# Reshaping a minibinder against a Campylobacter CheX-like protein

The target is the chemotaxis phosphatase CheX-like domain-containing protein from Campylobacter.

Target sequence: MLNAINYATKHFCSDIFGYKLEEGKSLGKDLYGASIPIYKDGEEIQFYLYFKKETLELFVDKLFNKEEGKKTDLGDLSREVANQIVGYAKNLLNDNNNGNYKLGTPEFLGKVERFPVRLEKSQIFKMKNKTFKIGYKRA

Starting binder sequence: PSEEELRELRAERRRGAEMDLQWLLRLVRRMARMMGVGEARIERGLAAVRRKLAGAFERAVYEGKKQEFGKAIREVIEKVKNTLLAGGDIEKAL

This is the structural model for those sequences.
């Protein structure tokens, strides 16, 4: 499970965006959260992704030229990143384990001061000195 | 590898490449909408993006060239962004 997420995260951040992805050590405060479940045979595994605002902006910053004054909905972006990373990981799990995991709907968890959820497994990532965290727990 | 094994490998690669492409198309749609581009012009732009990436997509599937596809995607993103900021037409730029 964690290996599939790490691979999917590296693919999204490095293969698509060209960033070098490193292991992070701390997450900091003022985070934007998203969750998305996967399902198999009645089992639900809930994924949680938490980003600094600056981390989310790395996924759109160069694309929208902030001098032009356009706003990005960070909730929509958080949900979209969750969908892409966890969806890719779900495909890897299905391909490698003859699995039938199905991807659920991403939800925005809002802005939080600090990470509120105890996870079964998680990983902090860093790119361009901006951090984010991805983890999961069984329901 | 057997014919079946090759077919399965290409199916896996195709699913991954399709996810990347669909994300790109949604991104381009968002950028164009932010710049006030009409929906008909957006759809023509998306078709042009698909055509521009068709070769790299197929090489990612059949030759496993995933990093080449990622680079092609990044190049399209930069081209689309610069075209929209200049008031140009995505379809004509690609």
């Amino acid at each position: 499970m964690l290996n599939a997420i790490n691979y999917a995260t590296k693919h999204f951040c490095s293969d698509i965006f060209g960033y070098k992805l490193e292991e992070g050590k701390s997450l900091g405060k003022d985070l934007y959260g998203a969750s998305i479940p996967i399902y198999k045979d009645g089992e639900e595994i809930q994924f949680y992704l938490y980003f600094k605002k600056e981390t989310l902006e790395l996924f759109v910053d160069k694309l929208f030229n902030k001098e032009e004054g356009k706003k990005t909905d960070l909730g929509d972006l958080s949900r979209e990143v969750a969908n892409q990373i966890v969806g890719y990981a779900k495909n890897l799990l299905n391909d490698n384990n003859n699995g039938n995991y199905k991807l659920g709907t991403p939800e925005f968890l809002g802005k939080v001061e600090r990470f509120p959820v105890r996870l079964e497994k998680s990983q902090i990532f860093k790119m361009k000195n901006k951090t984010f965290k991805i983890g999961y727990k069984r329901a | 590898p057997s014919e079946e094994e090759l077919r399965e490998l290409r199916a896996e690669r195709r699913r991954g490449a399709e996810m990347d492409l669909q994300w790109l198309l949604r991104l381009v749609r968002r950028m164009a909408r932010m710049m006030g581009v009409g929906e008909a012009r957006i759809e023509r732009g998306l078709a042009a993006v698909r055509r521009k990436l068709a070769g790299a997509f197929e090489r990612a599937v059949y030759e496993g060239k995933k990093q080449e596809f990622g680079k092609a995607i990044r190049e399209v993103i930069e081209k689309v962004k610069n075209t929209l900021l200049a008031g140009g037409d995505i379809e004509k730029a690609l």

All structures and effects on binding described here are inferred by computation, not observed in experiments.

## Polar contacts on helices 1 and 3

The starting binder is the first baseline, the design against which a substitution is judged. R30A, in binder helix 1, is predicted to weaken binding greatly. The arginine forms a salt bridge with target E80, while the alanine variant cannot be placed reliably on the target. Alanine removes both the charge and most of the side chain, so this step cannot tell which loss matters. The baseline keeps R30.

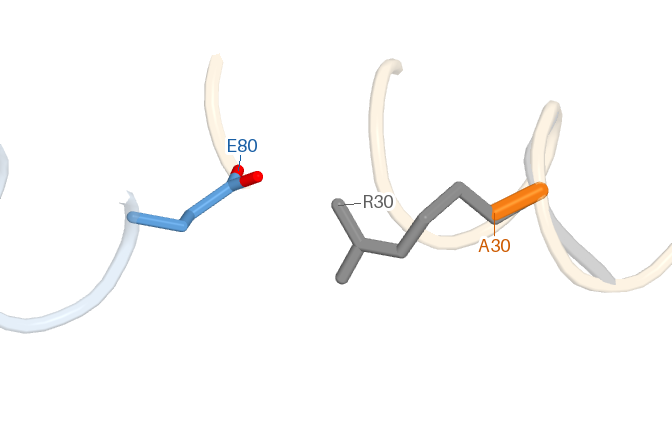
R30A is overlaid on the baseline pose beside target E80, with the old side chain in gray, the new one in orange and the target residue in blue. Only one of the repeated predictions is pictured each time, with dashes for its possible hydrogen bonds; the description keeps to bonds found in a majority of the models.

R15Q, nearer the start of the same helix, is predicted to weaken binding and is set aside. Binder R15 makes a salt bridge with target D95. Glutamine can form hydrogen bonds, but it is shorter and uncharged, so losing the ion pair is a plausible cause. The variant's own contacts are too uncertain to confirm this.

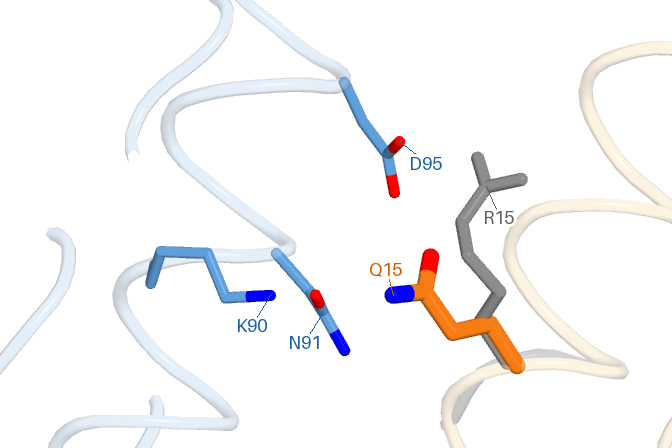
R15Q is overlaid on the baseline pose, with target K90, N91 and D95.

With R30K, the prediction is for much weaker binding, and the baseline stands. Lysine keeps the positive charge that pairs with target E80, yet no dependable bound arrangement emerges. Taken with the alanine result, this suggests that charge alone is not enough at position 30. The broad, flat end of arginine may offer a fit that neither replacement can.

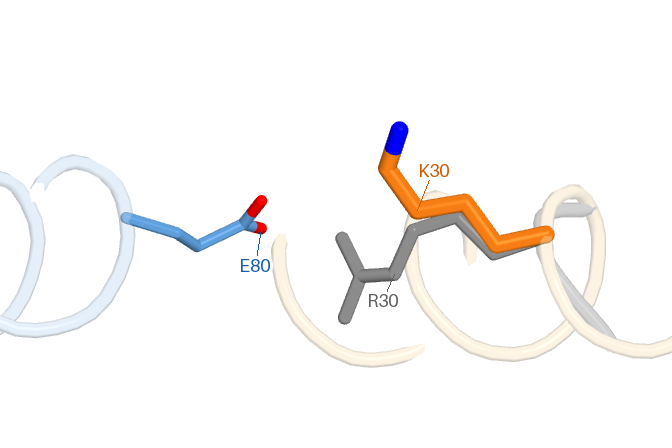
R30K is superimposed on the baseline pose next to target E80.

In binder helix 3, K66G is predicted to weaken binding sharply, so the lysine stays. K66 hydrogen-bonds to target Y7 and lies against target H11, whereas the glycine variant has no trustworthy pose. Glycine has no side chain to make those contacts, and its flexibility tends to destabilize helices. Either effect could contribute.

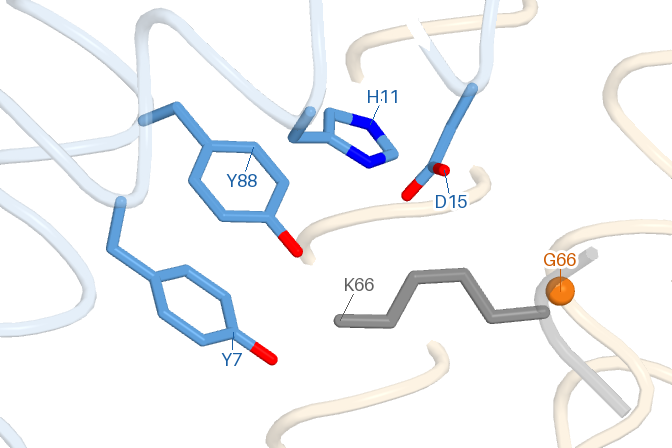
K66G is shown with target Y7, H11, D15 and Y88.

## The middle of helix 1

W23I is predicted to strengthen binding, and this variant becomes the baseline. The tryptophan touches target F12, I16, F17, E80 and Q84. Isoleucine keeps the contacts with F12, I16 and Q84 and adds target Y88, so a smaller nonpolar side chain still serves this largely hydrophobic patch.

Its neighbors adjust too. Binder L27 now meets target F17, binder R30 gains a salt bridge with target D76, and binder M19 trades target Q84 for N91. Binder E12 also loses its close approach to the like charge of target D95. One reading is that the bulky tryptophan keeps the helix from settling comfortably along the surface.

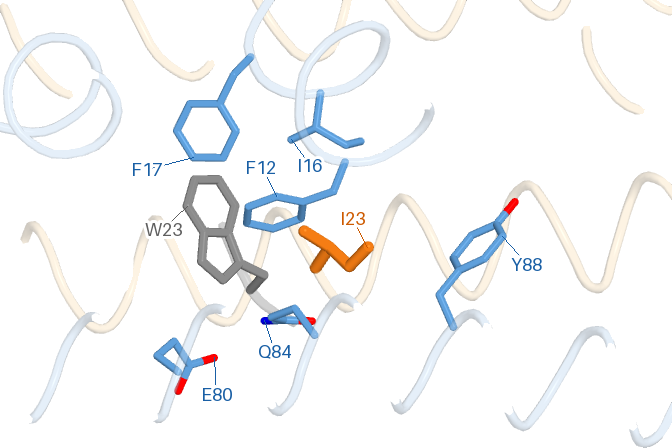
W23I is shown among target F12, I16, F17, E80, Q84 and Y88.

The next step, L27M, is predicted to weaken binding substantially and is not kept. Binder L27 rests against target F17 and L63, but the variant cannot be positioned with confidence. Both side chains are hydrophobic, which points to shape as a possible cause: branched leucine may fill this space better than the longer, more flexible methionine.

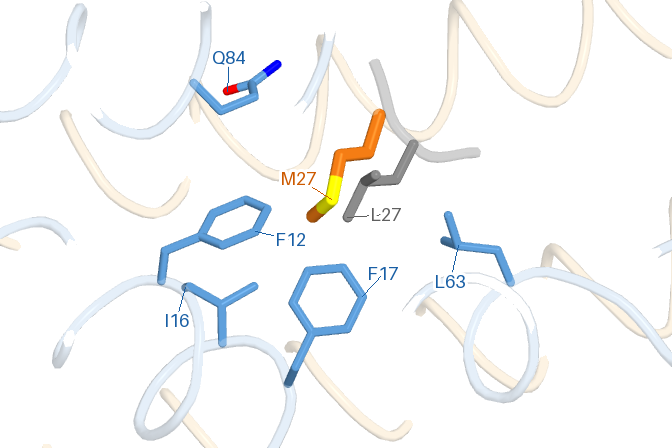
L27M appears with target F12, I16, F17, L63 and Q84.

R30F is predicted to strengthen binding greatly, and it joins W23I in the baseline. Arginine's salt bridges with target D76 and E80 give way to a phenyl ring nestled against target L63, F64 and L77, still touching both acidic residues. Farther along, binder M35 gains contact with target F64, and binder L85 with target E68. Binder I23 exchanges its packing against target Q84 for a backbone hydrogen bond. The salt bridge from binder R15 to target D95 is lost, as is the packing of binder D20 against target H11.

The likely lesson is that this site offers hydrophobic surface beside its acids, and a large, flat side chain covers it well. That would explain why arginine does better than alanine or lysine, and phenylalanine better still. An existing salt bridge need not be the best use of a position.

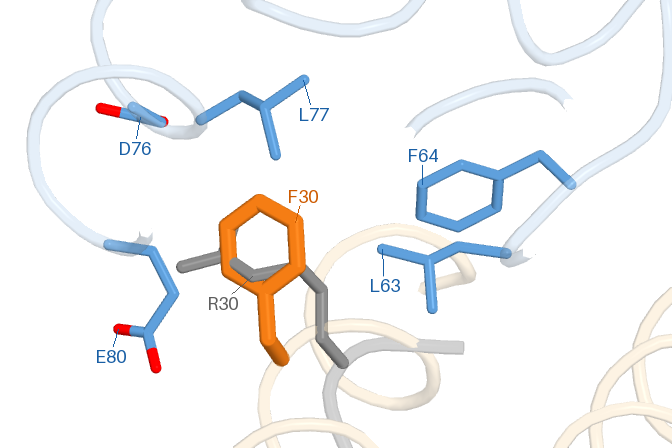
R30F is shown against target L63, F64, D76, L77 and E80.

## The end of helix 1 and the target's F64 loop

M35K leaves predicted binding about where it was. Binder M35 lies against target F64 and E68; lysine gives up F64 but stays on E68 and forms a salt bridge with it. The new ion pair may simply offset the lost nonpolar contact. With no clear gain, the baseline retains methionine.

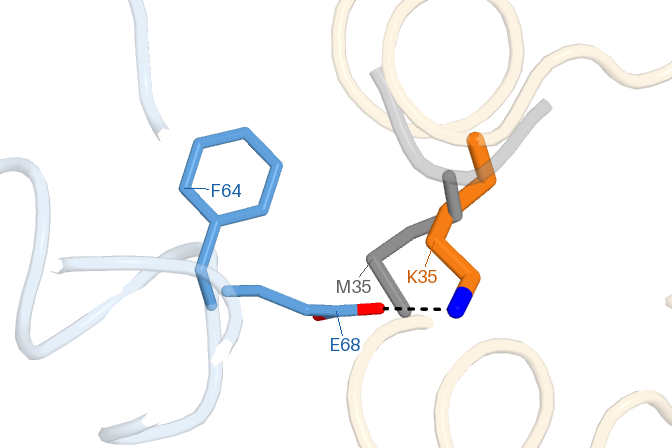
M35K is drawn beside target F64 and E68.

One position earlier, M34F is predicted to make little difference and is not adopted. Methionine touches target F64 and D76, while phenylalanine reaches target F64, E68, K71 and T72. Meanwhile, binder M35 loses its contact with target F64. The ring seems to redistribute packing around this loop without improving it.

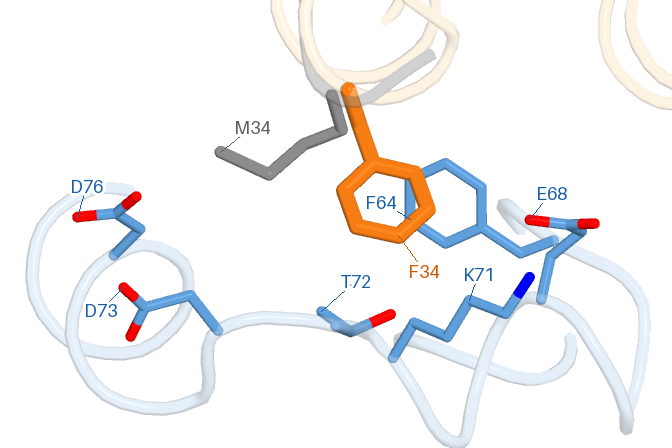
M34F is shown with target F64, E68, K71, T72, D73 and D76.

Predicted binding is also essentially unchanged by M34S, so M34 stays. Serine still touches target F64 but no longer reaches target D76. Since a small polar residue, a flexible nonpolar one and an aromatic one all fare alike, position 34 appears to place few demands on its side chain.

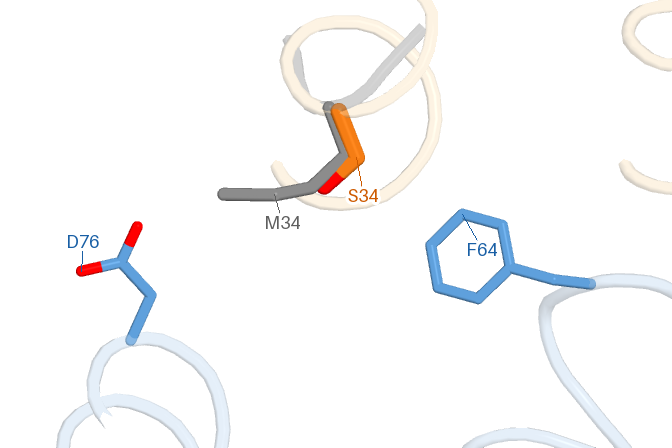
M34S is drawn next to target F64 and D76.

M35N is predicted neither to strengthen nor to weaken binding appreciably, and the baseline holds. Asparagine only grazes target F64 and E68, the residues that methionine rests on. Binder K81 also loses a hydrogen bond to the backbone of target F64, and binder L85 parts from target E68. That these losses cost so little suggests that this edge contributes only modestly.

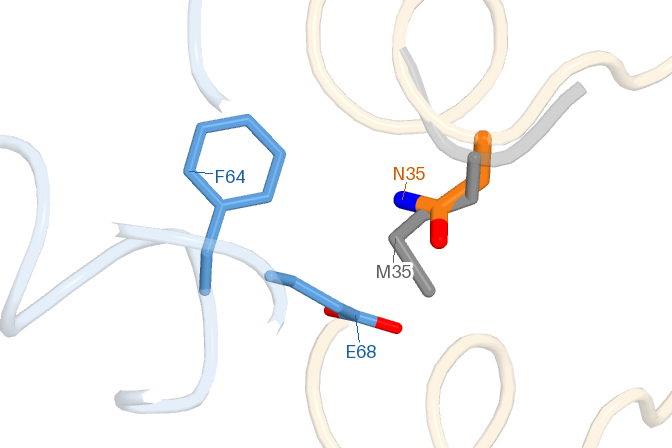
M35N appears alongside target F64 and E68.

## The surface around target H11, Q84 and Y88

For I23H, predicted binding is about level with the baseline, which keeps isoleucine. I23 sits against target F12, I16 and Y88 and makes a backbone hydrogen bond to target Q84. Histidine preserves that bond, adds hydrogen bonds to target Q84 and N91, and leans on target Q84, G87 and Y88. Binder D20 gains a hydrogen bond to target Y88, and binder R26 shifts its packing from target Q84 to N83. The added polar contacts plausibly compensate for leaving the hydrophobic patch.

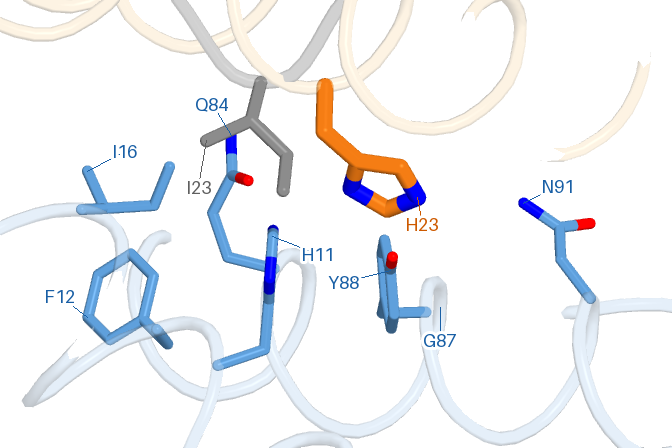
I23H is shown among target H11, F12, I16, Q84, G87, Y88 and N91.

Together, R26M/L27D are predicted to weaken binding severely, and neither is carried forward. In the baseline, binder R26 forms a salt bridge with target E80 and touches target Q84, while binder L27 covers target F17 and L63. In the variant the binder shifts: M26 lies against target Q84, G87 and Y88, and D27 touches target I16 and hydrogen-bonds to target Q84 and Y88. Binder M19 slides from target Y88 and N91 to L92 and D95, and binder D20 loses its hydrogen bond to target H11.

Burying a charge against nonpolar residues is usually costly, so aspartate may drive the shift. The salt bridge disappears in the same step, however, and the two effects cannot be separated.

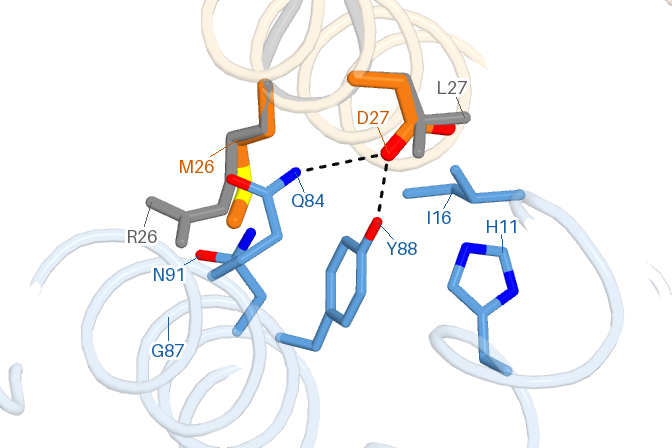
R26M/L27D is shown with the old binder overlaid on the new pose, near target H11, I16, Q84, G87, Y88 and N91.

D20E is predicted to weaken binding by a wide margin, so aspartate remains. Binder D20 hydrogen-bonds to target H11, whereas glutamate merely rests against it. A new contact between binder M19 and target L92 does not make up the difference. The charge is the same, so the extra methylene probably moves the carboxylate out of position for the hydrogen bond.

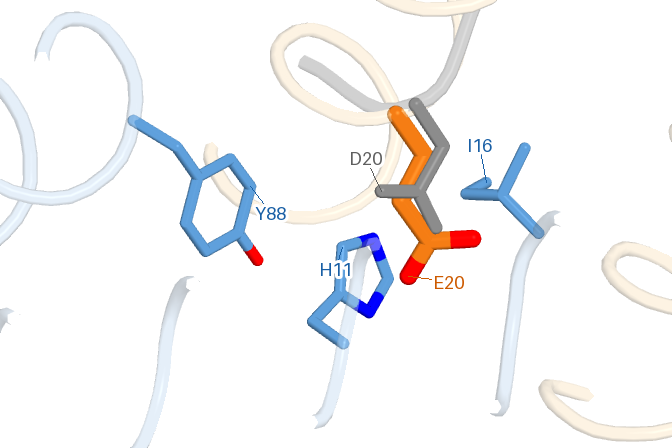
D20E is drawn with target H11, I16 and Y88.

The pair D20Q/F30V is predicted to weaken binding greatly and is dropped. It replaces both the aspartate that bonds to target H11 and the ring that covers target L63, F64 and L77, and it yields no reliable model of the complex. Glutamine is longer than aspartate and valine is much smaller than phenylalanine. Earlier steps give reason to suspect both changes, but neither is tested alone.

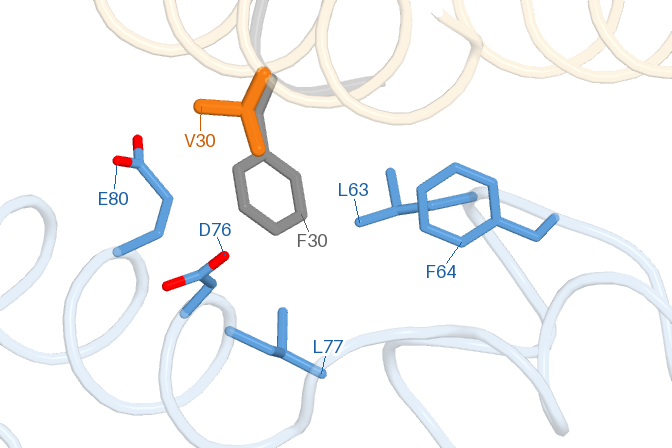
F30V is overlaid on the baseline pose, with target L63, F64, D76, L77 and E80.

With I23S, binding is predicted to weaken, and I23 is retained. Serine keeps the backbone hydrogen bond to target Q84 but loses the packing against target F12, I16 and Y88. Binder M31 also leaves target F64, although binder M19 gains target L92 and binder D20 adds contacts with target H11 and Y88. Position 23 appears to prefer an intermediate size: serine fills too little, tryptophan perhaps too much, and isoleucine and histidine both fit.

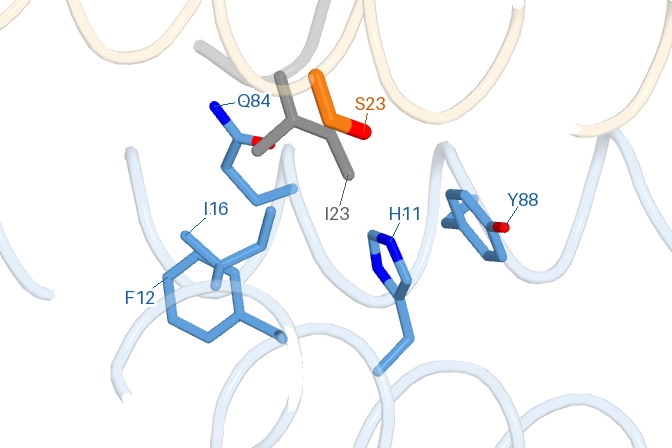
I23S is shown with target H11, F12, I16, Q84 and Y88.

## The edges near target Y88 and N65

G16L/L85A is predicted to strengthen binding, and both substitutions enter the baseline. In binder helix 1, G16 has no consistent contact with the target, and leucine only brushes target Y88. In helix 3, L85 touches target N65 and E68, while alanine keeps just N65. Elsewhere, binder R15 regains its salt bridge with target D95, binder I23 again lies against target Q84, and binder K81 loses its hydrogen bond to the backbone of target F64.

The contacts at the substituted positions do not explain the gain. Leucine favors a helix more than glycine does and may steady the turn that carries R15, but neither substitution can be credited separately.

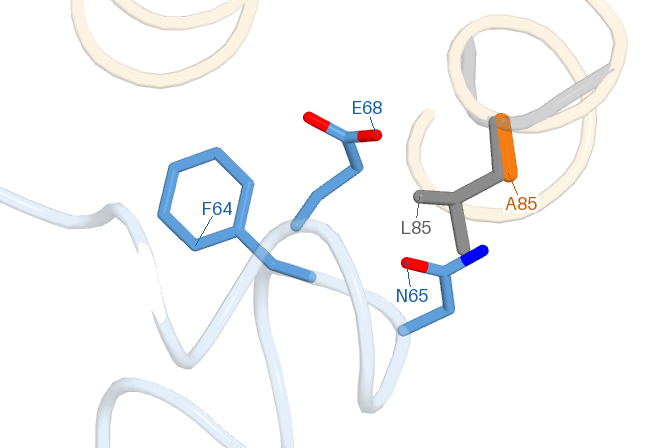
L85A is drawn beside target F64, N65 and E68.

## The interface as a whole

The best design of the series carries G16L/W23I/R30F/L85A. It is predicted to bind far more strongly than the starting binder, and its interface is modelled with confidence.

Final binder sequence: PSEEELRELRAERRRLAEMDLQILLRLVRFMARMMGVGEARIERGLAAVRRKLAGAFERAVYEGKKQEFGKAIREVIEKVKNTLAAGGDIEKAL

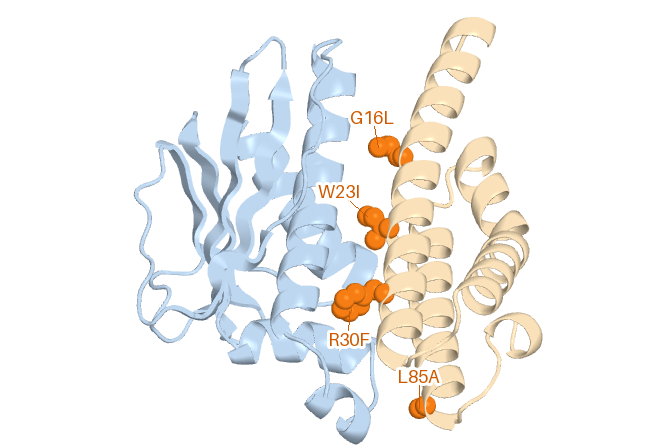
The whole final complex is shown with the target in pale blue, the binder in pale orange and the side chains that differ from the start as orange spheres.

The predictions favor a helix that lays a well-fitted hydrophobic stripe across target F12, I16, F17, L63, F64 and L77. On the binder, this means an aromatic ring at position 30, leucine at 27 and a medium-sized residue at 23, where histidine does about as well as isoleucine. Binder M19 and M31 extend the stripe in the model, though neither is varied.

Around the stripe, the predictions favor aspartate at binder position 20 for target H11 and arginine at 15 for target D95. Binder R26 pairs with target E80, but its separate contribution is unknown. Lysine is preferred to glycine at 66, even though it is not among the final design's modelled contacts, and binder L16 and A85 are favored as a pair. Positions 34 and 35 accept every replacement tried, with no clear gain.

The changes to avoid, by these predictions, are a small residue or lysine at binder position 30, a very small or very bulky one at 23, and probably a charge at 27. Even the seemingly conservative L27M and D20E carry large predicted penalties, so at these positions the target appears to need a particular length and shape as well as suitable chemistry.